The binder covers a patch of β-strands and an adjoining helical turn on a lipid/polyisoprenoid-binding YceI-like domain-containing protein from Gammaproteobacteria. This surface is rich in threonines and charged side chains.

Target sequence: MRKTQLFSALALAGGLALSNSAFAEVKEYKVDPTHSFVMFSISHLGFSFVEGRFNELSGEFTYDSDNPANSDITMRVNTASIDSNHAERDRHLRASDYLHVSRHPEATFTTTRFEPNGDDGILHGDLTLYGTTQPIEVDVKFVGAGEDPWGGYRRGYVGTTTITLSDFGMNFQLGPDAETTDLRFVIEGIRQ

The binder is a nanobody that meets the patch with its CDR2 and CDR3 loops.

Starting sequence: QVQLVESGGALVQPGGSLRLSCAASGFTLSTYTMRWYRQAPGKEREWVAGIRRRNGSTSYEDSVKGRFTISRDDARNTVYLQMNSLKPEDTAVYYCAASRGVSDRNEDWEDYWGQGTQVTVSS

Backbone model:
Amino acid sequence: MRKTQLFSALALAGGLALSNSAFAEVKEYKVDPTHSFVMFSISHLGFSFVEGRFNELSGEFTYDSDNPANSDITMRVNTASIDSNHAERDRHLRASDYLHVSRHPEATFTTTRFEPNGDDGILHGDLTLYGTTQPIEVDVKFVGAGEDPWGGYRRGYVGTTTITLSDFGMNFQLGPDAETTDLRFVIEGIRQ
Amino acid sequence: QVQLVESGGALVQPGGSLRLSCAASGFTLSTYTMRWYRQAPGKEREWVAGIRRRNGSTSYEDSVKGRFTISRDDARNTVYLQMNSLKPEDTAVYYCAASRGVSDRNEDWEDYWGQGTQVTVSS
């Protein structure tokens, strides 16, 4: 005669051993500057747009899968790295009549609040640009996440917003429809 | 003027407890990730614990996990390190740091450092 059931009685005795298992779902990412872009688009006299970017950037972000509203990012760009695909224009943009990069060498963004909407959301943060800090809202779209071919894990987002240059004291005479600038961020992070 | 001032370091017996404080002035502490580091004689400085800006999530180096607790008092603009079950290996100068970054231990983003406070666990 065989006893076939000694294991059914153990399951109920330990029911209080499960306490708090919601740790460590916050993952840290370092922004990959070779796969990330901080871009701007501004009207050229109402005829077309100047598309440009800042080539030197760094940042880091956290992703909290259990509580996405706790996710956070800080970013910086070197303003001297401005690139509008025209060397003479870029020299003028760096000079004292425009960005004055010797006085304002860095622009930064730091999260103040994140409103998730599924994988996407509205990112509130403080943009410091041209020596002035203003709250902005960034529309964030999740692009993808997964293992890369080099043994790492990556996570990517696209952010978009529009800023008014005069809010930052950037009262440049740039012509018709150039009071605002569209910003586009492509942020790819490597999990640490 | 921005300052971080650590206090509470002392000589304690093994198994004892100690609470370190780091008082911040000149900035709002909850807008920074706060970290504790320690440096034993003849060793490199090492990260001990962190509390992230905004949400207050915490993390710990493996050798102190379960014994040390980092916490933040926003009303007093102060971060604490509660150290229990102290061992001779915990003997070090403990430093408080404030980071604009979001990671636990990336020193590239550290803006401010305190002067340190000595903890000695007698053997």
């Amino acid at each position: 005669m065989r006893k076939t059931q000694l294991f059914s009685a153990l399951a109920l005795a330990g029911g209080l051993a499960l306490s708090n298992s919601a740790f460590a779902e916050v993952k840290e990412y370092k922004v990959d500057p070779t796969h990330s872009f901080v871009m701007f688009s501004i009207s050229h006299l109402g005829f077309s747009f100047v598309e440009g970017r800042f080539n030197e950037l760094s940042g880091e972000f956290t992703y909290d899968s259990d509580n996405p509203a706790n996710s956070d990012i800080t970013m910086r760009v070197n303003t001297a790295s401005i690139d509008s695909n025209h060397a003479e224009r870029d020299r003028h943009l760096r000079a004292s009549d425009y960005l004055h990069v010797s006085r304002h060498p860095e622009a930064t963004f730091t999260t103040t609040r994140f409103e998730p909407n599924g994988d996407d959301g509205i990112l509130h943060g403080d943009l410091t640009l041209y020596g002035t800090t203003q709250p902005i809202e960034v529309d964030v779209k999740f692009v993808g996440a997964g293992e890369d071919p080099w043994g790492g894990y990556r996570r990517g987002y696209v952010g978009t917003t529009t800023i008014t240059l005069s809010d930052f004291g950037m009262n440049f005479q740039l012509g018709p429809d150039a009071e605002t600038t569209d910003l586009r961020f492509v942020i790819e992070g490597i999990r640490q | 003027q921005v300052q971080l001032v650590e206090s509470g370091g002392a000589l304690v017996q093994p198994g004892g407890s100690l609470r370190l404080s780091c008082a911040a002035s000149g900035f709002t502490l909850s807008t920074y990730t706060m970290r504790w580091y320690r440096q034993a004689p003849g060793k490199e400085r090492e990260w001990v614990a962190g509390i992230r800006r905004r949400n207050g999530s915490t993390s710990y180096e493996d050798s102190v996990k379960g014994r040390f607790t980092i916490s933040r008092d926003d009303a007093r603009n102060t971060v604490y390190l509660q150290m229990n079950s102290l061992k001779p290996e915990d003997t070090a100068v403990y430093y408080c740091a404030a980071s604009r970054g979001v990671s636990d231990r990336n020193e590239d983003w550290e803006d401010y450092w305190g002067q340190g406070t000595q903890v000695t666990v007698s053997s």

Residues are numbered sequentially along each chain, not by an antibody scheme. All structures and effects on binding here are computed predictions, not measurements. Each candidate is built from and compared with the reference, the best design so far.

## Positions 103 and 106

In the binder's CDR3, S103 and N106 both hydrogen-bond to target E60. What does S103→G/N106→Y do?

It is strongly disfavored by the calculation, and the starting design remains the reference. No reliable binding arrangement emerges. Losing the small polar side chains around E60 may be responsible, though the two effects cannot be separated.

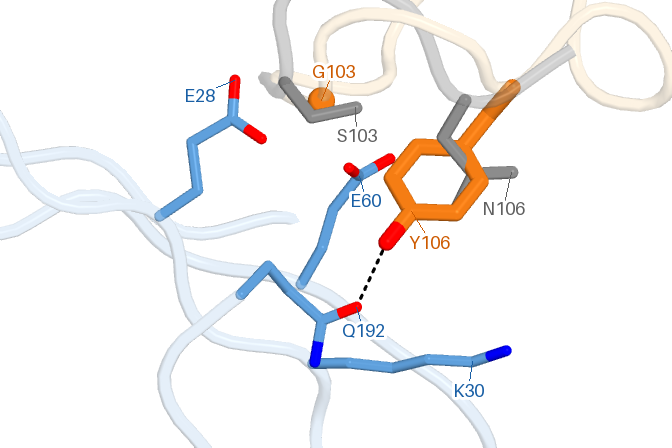
S103→G/N106→Y, with old side chains in gray, new ones in orange and target E28, K30, E60 and Q192 in blue. Each close-up shows one of several predicted models, with close polar atoms joined by dashes; the text goes by what most predictions agree on, which may be fewer bonds.

## Positions 103 and 104

Binder S103 bonds to target E60, while binder D104 makes a backbone hydrogen bond to target E28 and holds a like charge near it. How does S103→T/D104→I fare?

The pair is predicted to boost binding and becomes the reference. T103 keeps the serine's bonds and adds packing against E28 and E60, while I104 keeps the backbone bond. The extra packing, relief of charge repulsion, or both could explain the gain.

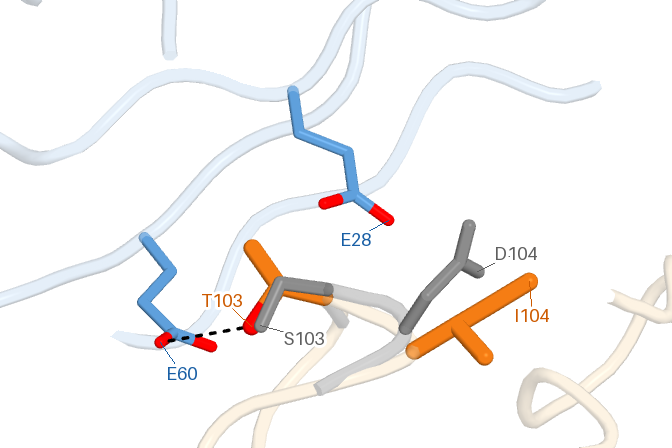
S103→T/D104→I beside target E28 and E60.

## Positions 109 and 110

Binder W109 lies across target S58, G59, E60, T74 and R76, whereas its neighbor E110 has no lasting contact. What follows from W109→D/E110→Y?

Predicted binding diminishes sharply, so the reference stands. Neither new residue holds on to the target, and the nanobody shifts position. Losing the broad indole ring may contribute, but so may adding the tyrosine.

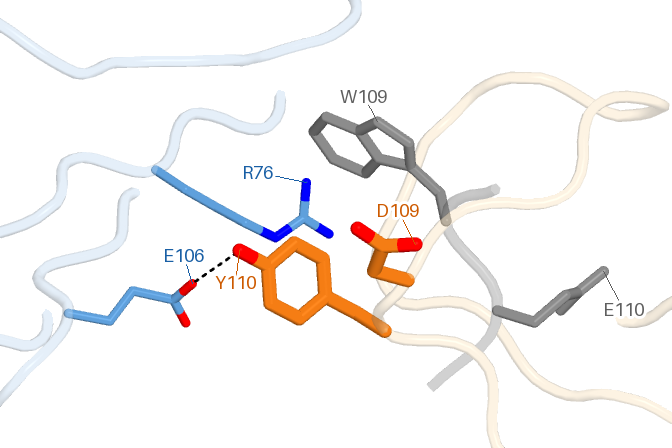
W109→D/E110→Y near target R76 and E106, with the old binder laid onto the new pose.

## Positions 104 and 109

Binder I104 has a backbone bond to target E28, and binder W109 still spans the strands. What if the substitutions are I104→L/W109→D?

The calculation finds little difference, and the reference is retained. L104 keeps the backbone bond, D109 makes no steady contact, and binder D108 gains a salt bridge to target K30 while nearing the like charge of E60. The leucine or the new bridge may offset the missing ring.

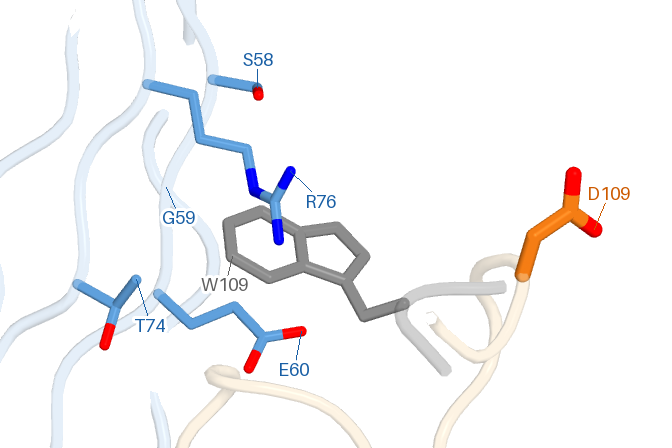
W109→D with target S58, G59, E60, T74 and R76.

## Positions 100 and 102

Binder R100 has a backbone bond to target T74 and a salt bridge to target E106, but sits near the target's positive R76. Binder V102 rests on target E60, F61, T62, D72 and I73, with a backbone bond to E60. How is R100→P/V102→P received?

This candidate is favored by the calculation and carried forward. P100 keeps the T74 bond, shedding both salt bridge and repulsion. P102 keeps most of the packing but loses the backbone bond. Binder R105 and D108 gain contacts with target E28 and K30, respectively. Proline restricts backbone motion, so the pair may hold CDR3 in a suitable shape.

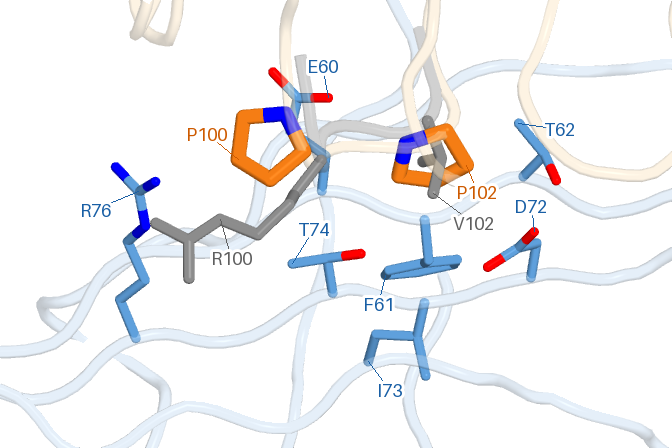
R100→P/V102→P against target E60, F61, T62, D72, I73, T74 and R76.

## Positions 52 and 102

In CDR2, R52 leans on target V26 and E28 and forms a salt bridge with the latter. Binder P102 sits against target E60, F61, T62 and D72. What comes of R52→K/P102→Y?

The calculation heavily disfavors it, leaving the reference in place. The nanobody cannot be placed with confidence. Tyrosine may be too large for the proline's site, or lysine may fail to reproduce arginine's reach.

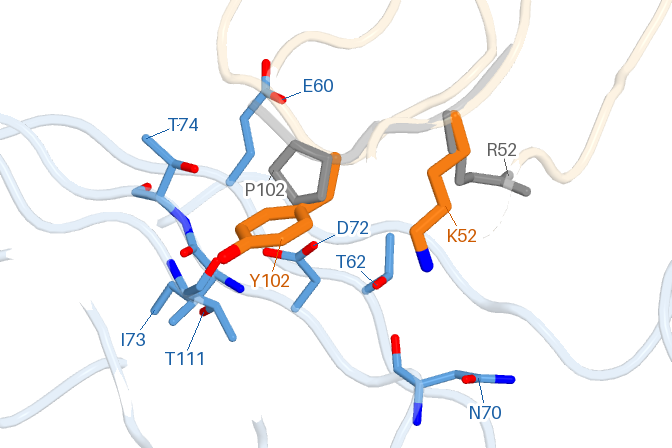
R52→K/P102→Y laid onto the earlier pose, near target E60, T62, N70 and D72.

## Positions 53 and 103

Binder R53 pairs with target D72 and bonds to the backbone of target T111. Binder T103 touches target E28 and E60. What happens with R53→Y/T103→Y?

Binding is predicted to diminish greatly, and neither substitution is kept. With no dependable complex to inspect, a plausible reading is that the rings remove a charge pair and disturb closely fitted hydrogen bonds.

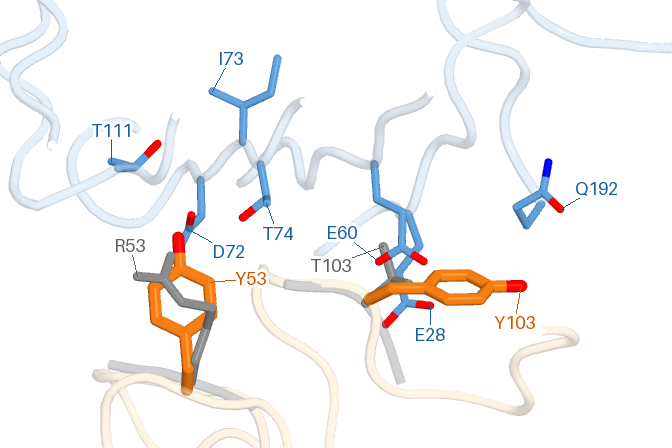
R53→Y/T103→Y laid onto the earlier pose, near target E28, E60, D72 and T111.

## Positions 101 and 102

Binder G101 only grazes target E60 and T74, next to where P102 meets the strands. Where does G101→Q/P102→Y lead?

It leads to a steep fall in predicted binding, so the reference holds. No convincing pose is found. Both substitutions add bulk, which may keep the loop from lying close to the target.

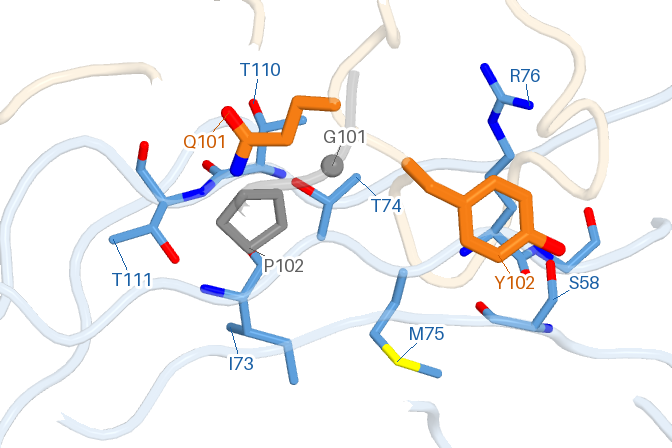
G101→Q/P102→Y laid onto the earlier pose, near target I73, T74, M75 and R76.

## Position 104

Binder I104 engages target E28 through a backbone hydrogen bond. What does I104→L do alone?

Leucine is predicted to boost binding, and this candidate becomes the reference. The backbone bond persists and binder P100 now presses against target R76, while binder R54, R105 and W109 give up some contact. These changes do not clearly explain the gain.

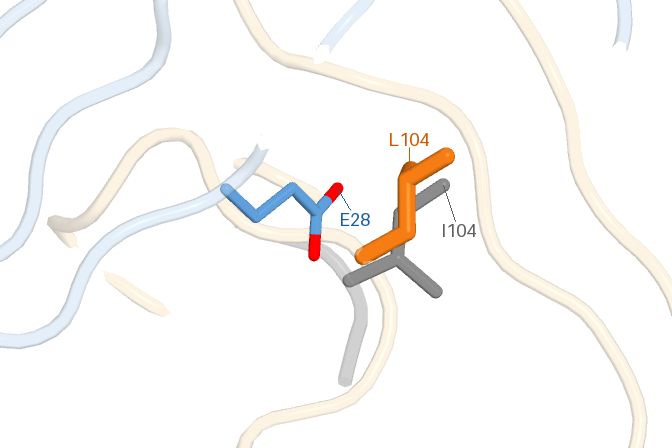
I104→L beside target E28.

## Position 103

Binder T103 nestles against target E28 and E60, with both backbone and side-chain bonds to E60. How does T103→Y fare by itself?

It is strongly disfavored by the calculation and set aside. Y103 keeps the packing and the backbone bond, and even reaches target Q192, but the side-chain bond to E60 disappears, as does binder P100's contact with target R76. A well-placed hydroxyl seems to matter more here than added surface.

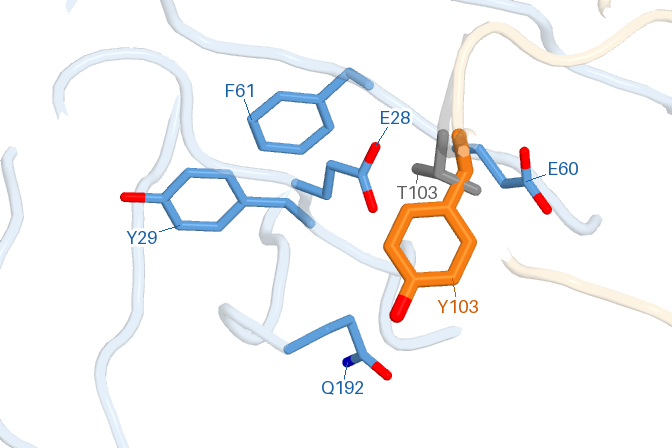
T103→Y among target E28, Y29, E60, F61 and Q192.

## Position 101

Binder G101 makes only glancing contact with target E60 and T74. What is the effect of G101→Q alone?

This substitution is predicted to diminish binding severely, and the glycine stays. The nanobody has no trustworthy placement. There may be no room for a side chain, or the loop may need backbone angles that favor glycine.

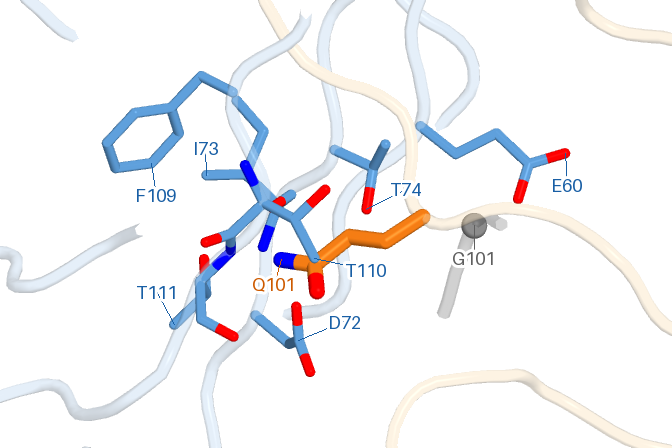
G101→Q laid onto the earlier pose, near target E60, D72, I73 and T74.

## Positions 54 and 109

Binder R54 forms a salt bridge with target D72, bonds to the backbones of target S71 and T112, and rests on T111. Binder W109 covers target G59, E60, T74 and R76. What about R54→T/W109→Q?

The calculation disfavors it by a wide margin, so the reference is unchanged. T54 merely brushes D72, and Q109 offers a hydrogen bond to R76 in place of broad packing. Both loops probably lose support, in unknown shares.

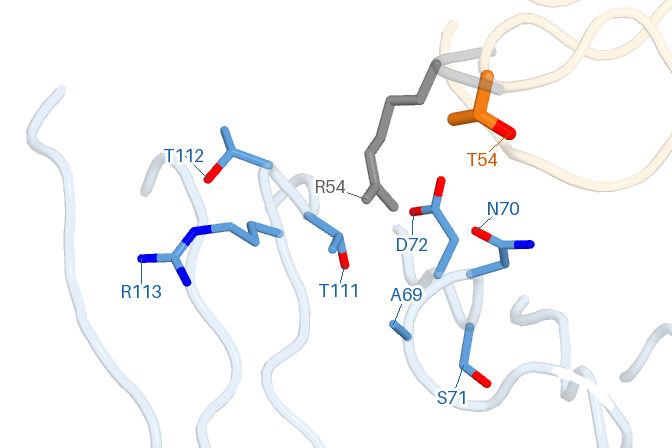
R54→T near target S71, D72, T111 and T112.

## Positions 102 and 109

Binder P102 and W109 both touch target E60, the proline extending toward target D72 and the tryptophan toward R76. What results from P102→V/W109→D?

Predicted binding drops far below that of the reference, which is kept. V102 regains its backbone bond to E60, but D109 finds no stable partner and binder N106 loses hold of E60. Replacing the ring with an acid near a glutamate may be costly, although an earlier candidate absorbed that substitution in another context.

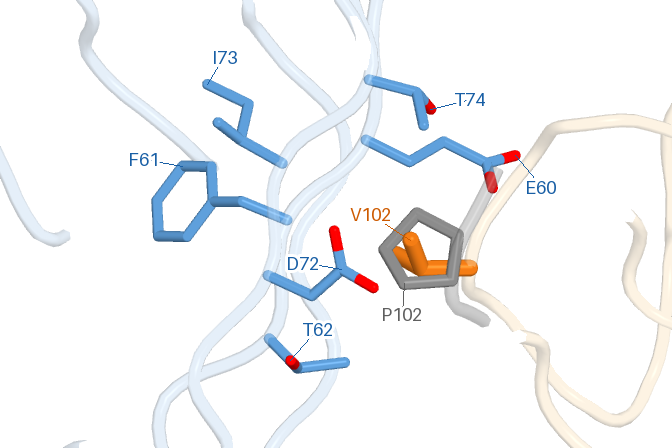
P102→V with target E60, F61, T62, D72, I73 and T74.

## Positions 53 and 102

Binder R53 links target D72 and the backbone of target T111, while binder P102 lies on target E60, F61, T62 and D72. How does R53→K/P102→V compare?

It is markedly disfavored by the calculation and is not adopted. V102 again bonds to E60, but K53 trades the arginine's contacts for a hydrogen bond to target T74. Positive charge alone may not replace arginine's branched bonding group, though losing the proline could also count.

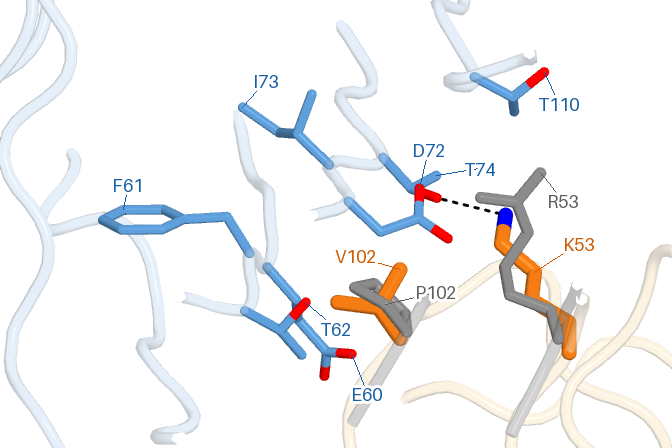
R53→K/P102→V near target E60, T62, D72, T74 and T110.

## Positions 55 and 102

Binder N55 scarcely reaches target N70, and binder P102 occupies its site around target F61. What does N55→R/P102→V bring?

The pair is predicted to diminish binding, so the reference stays. R55 packs against and hydrogen-bonds to N70, and V102 adds contacts with target E60 and I73. However, binder R54 and N106 lose packing on target T111 and E60, respectively. Those losses, or a more flexible loop, may outweigh the gains.

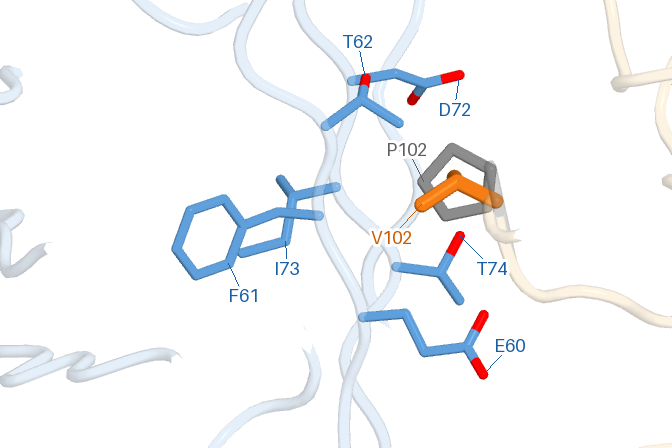
P102→V against target E60, F61, T62, D72, I73 and T74.

## What this surface wants

The best design carries R100→P/V102→P/S103→T/D104→L. The calculation strongly favors it over the start, and its interface is predicted with confidence.

Final sequence: QVQLVESGGALVQPGGSLRLSCAASGFTLSTYTMRWYRQAPGKEREWVAGIRRRNGSTSYEDSVKGRFTISRDDARNTVYLQMNSLKPEDTAVYYCAASPGPTLRNEDWEDYWGQGTQVTVSS

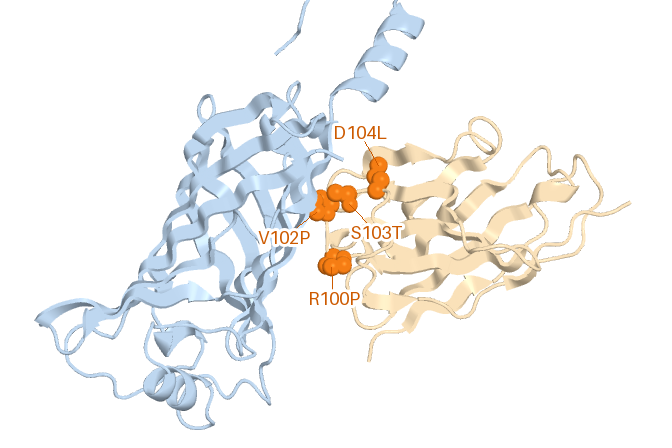
The final complex, with the target pale blue, the binder pale orange and side chains that differ from the start as orange spheres.

In CDR2, the predictions favor keeping the arginines: R52 for target E28, and R53 and R54 for target D72 and the nearby backbone. In CDR3, they favor a compact P100, G101 and P102 against the strands, a small hydroxyl-bearing T103 and polar N106 for target E60, and uncharged L104 beside target E28. Binder W109 supplies broad packing, and binder D111 pairs with target R76.

The clearest evidence concerns binder positions 101, 103 and 104, which were each changed alone. There the predictions favor glycine over glutamine, threonine over tyrosine and leucine over isoleucine. Paired substitutions argue more tentatively against shortening the CDR2 arginines, removing the tryptophan or placing like charges beside target E28 and R76. Above all, the predictions favor keeping bulky side chains out of binder positions 101 to 103.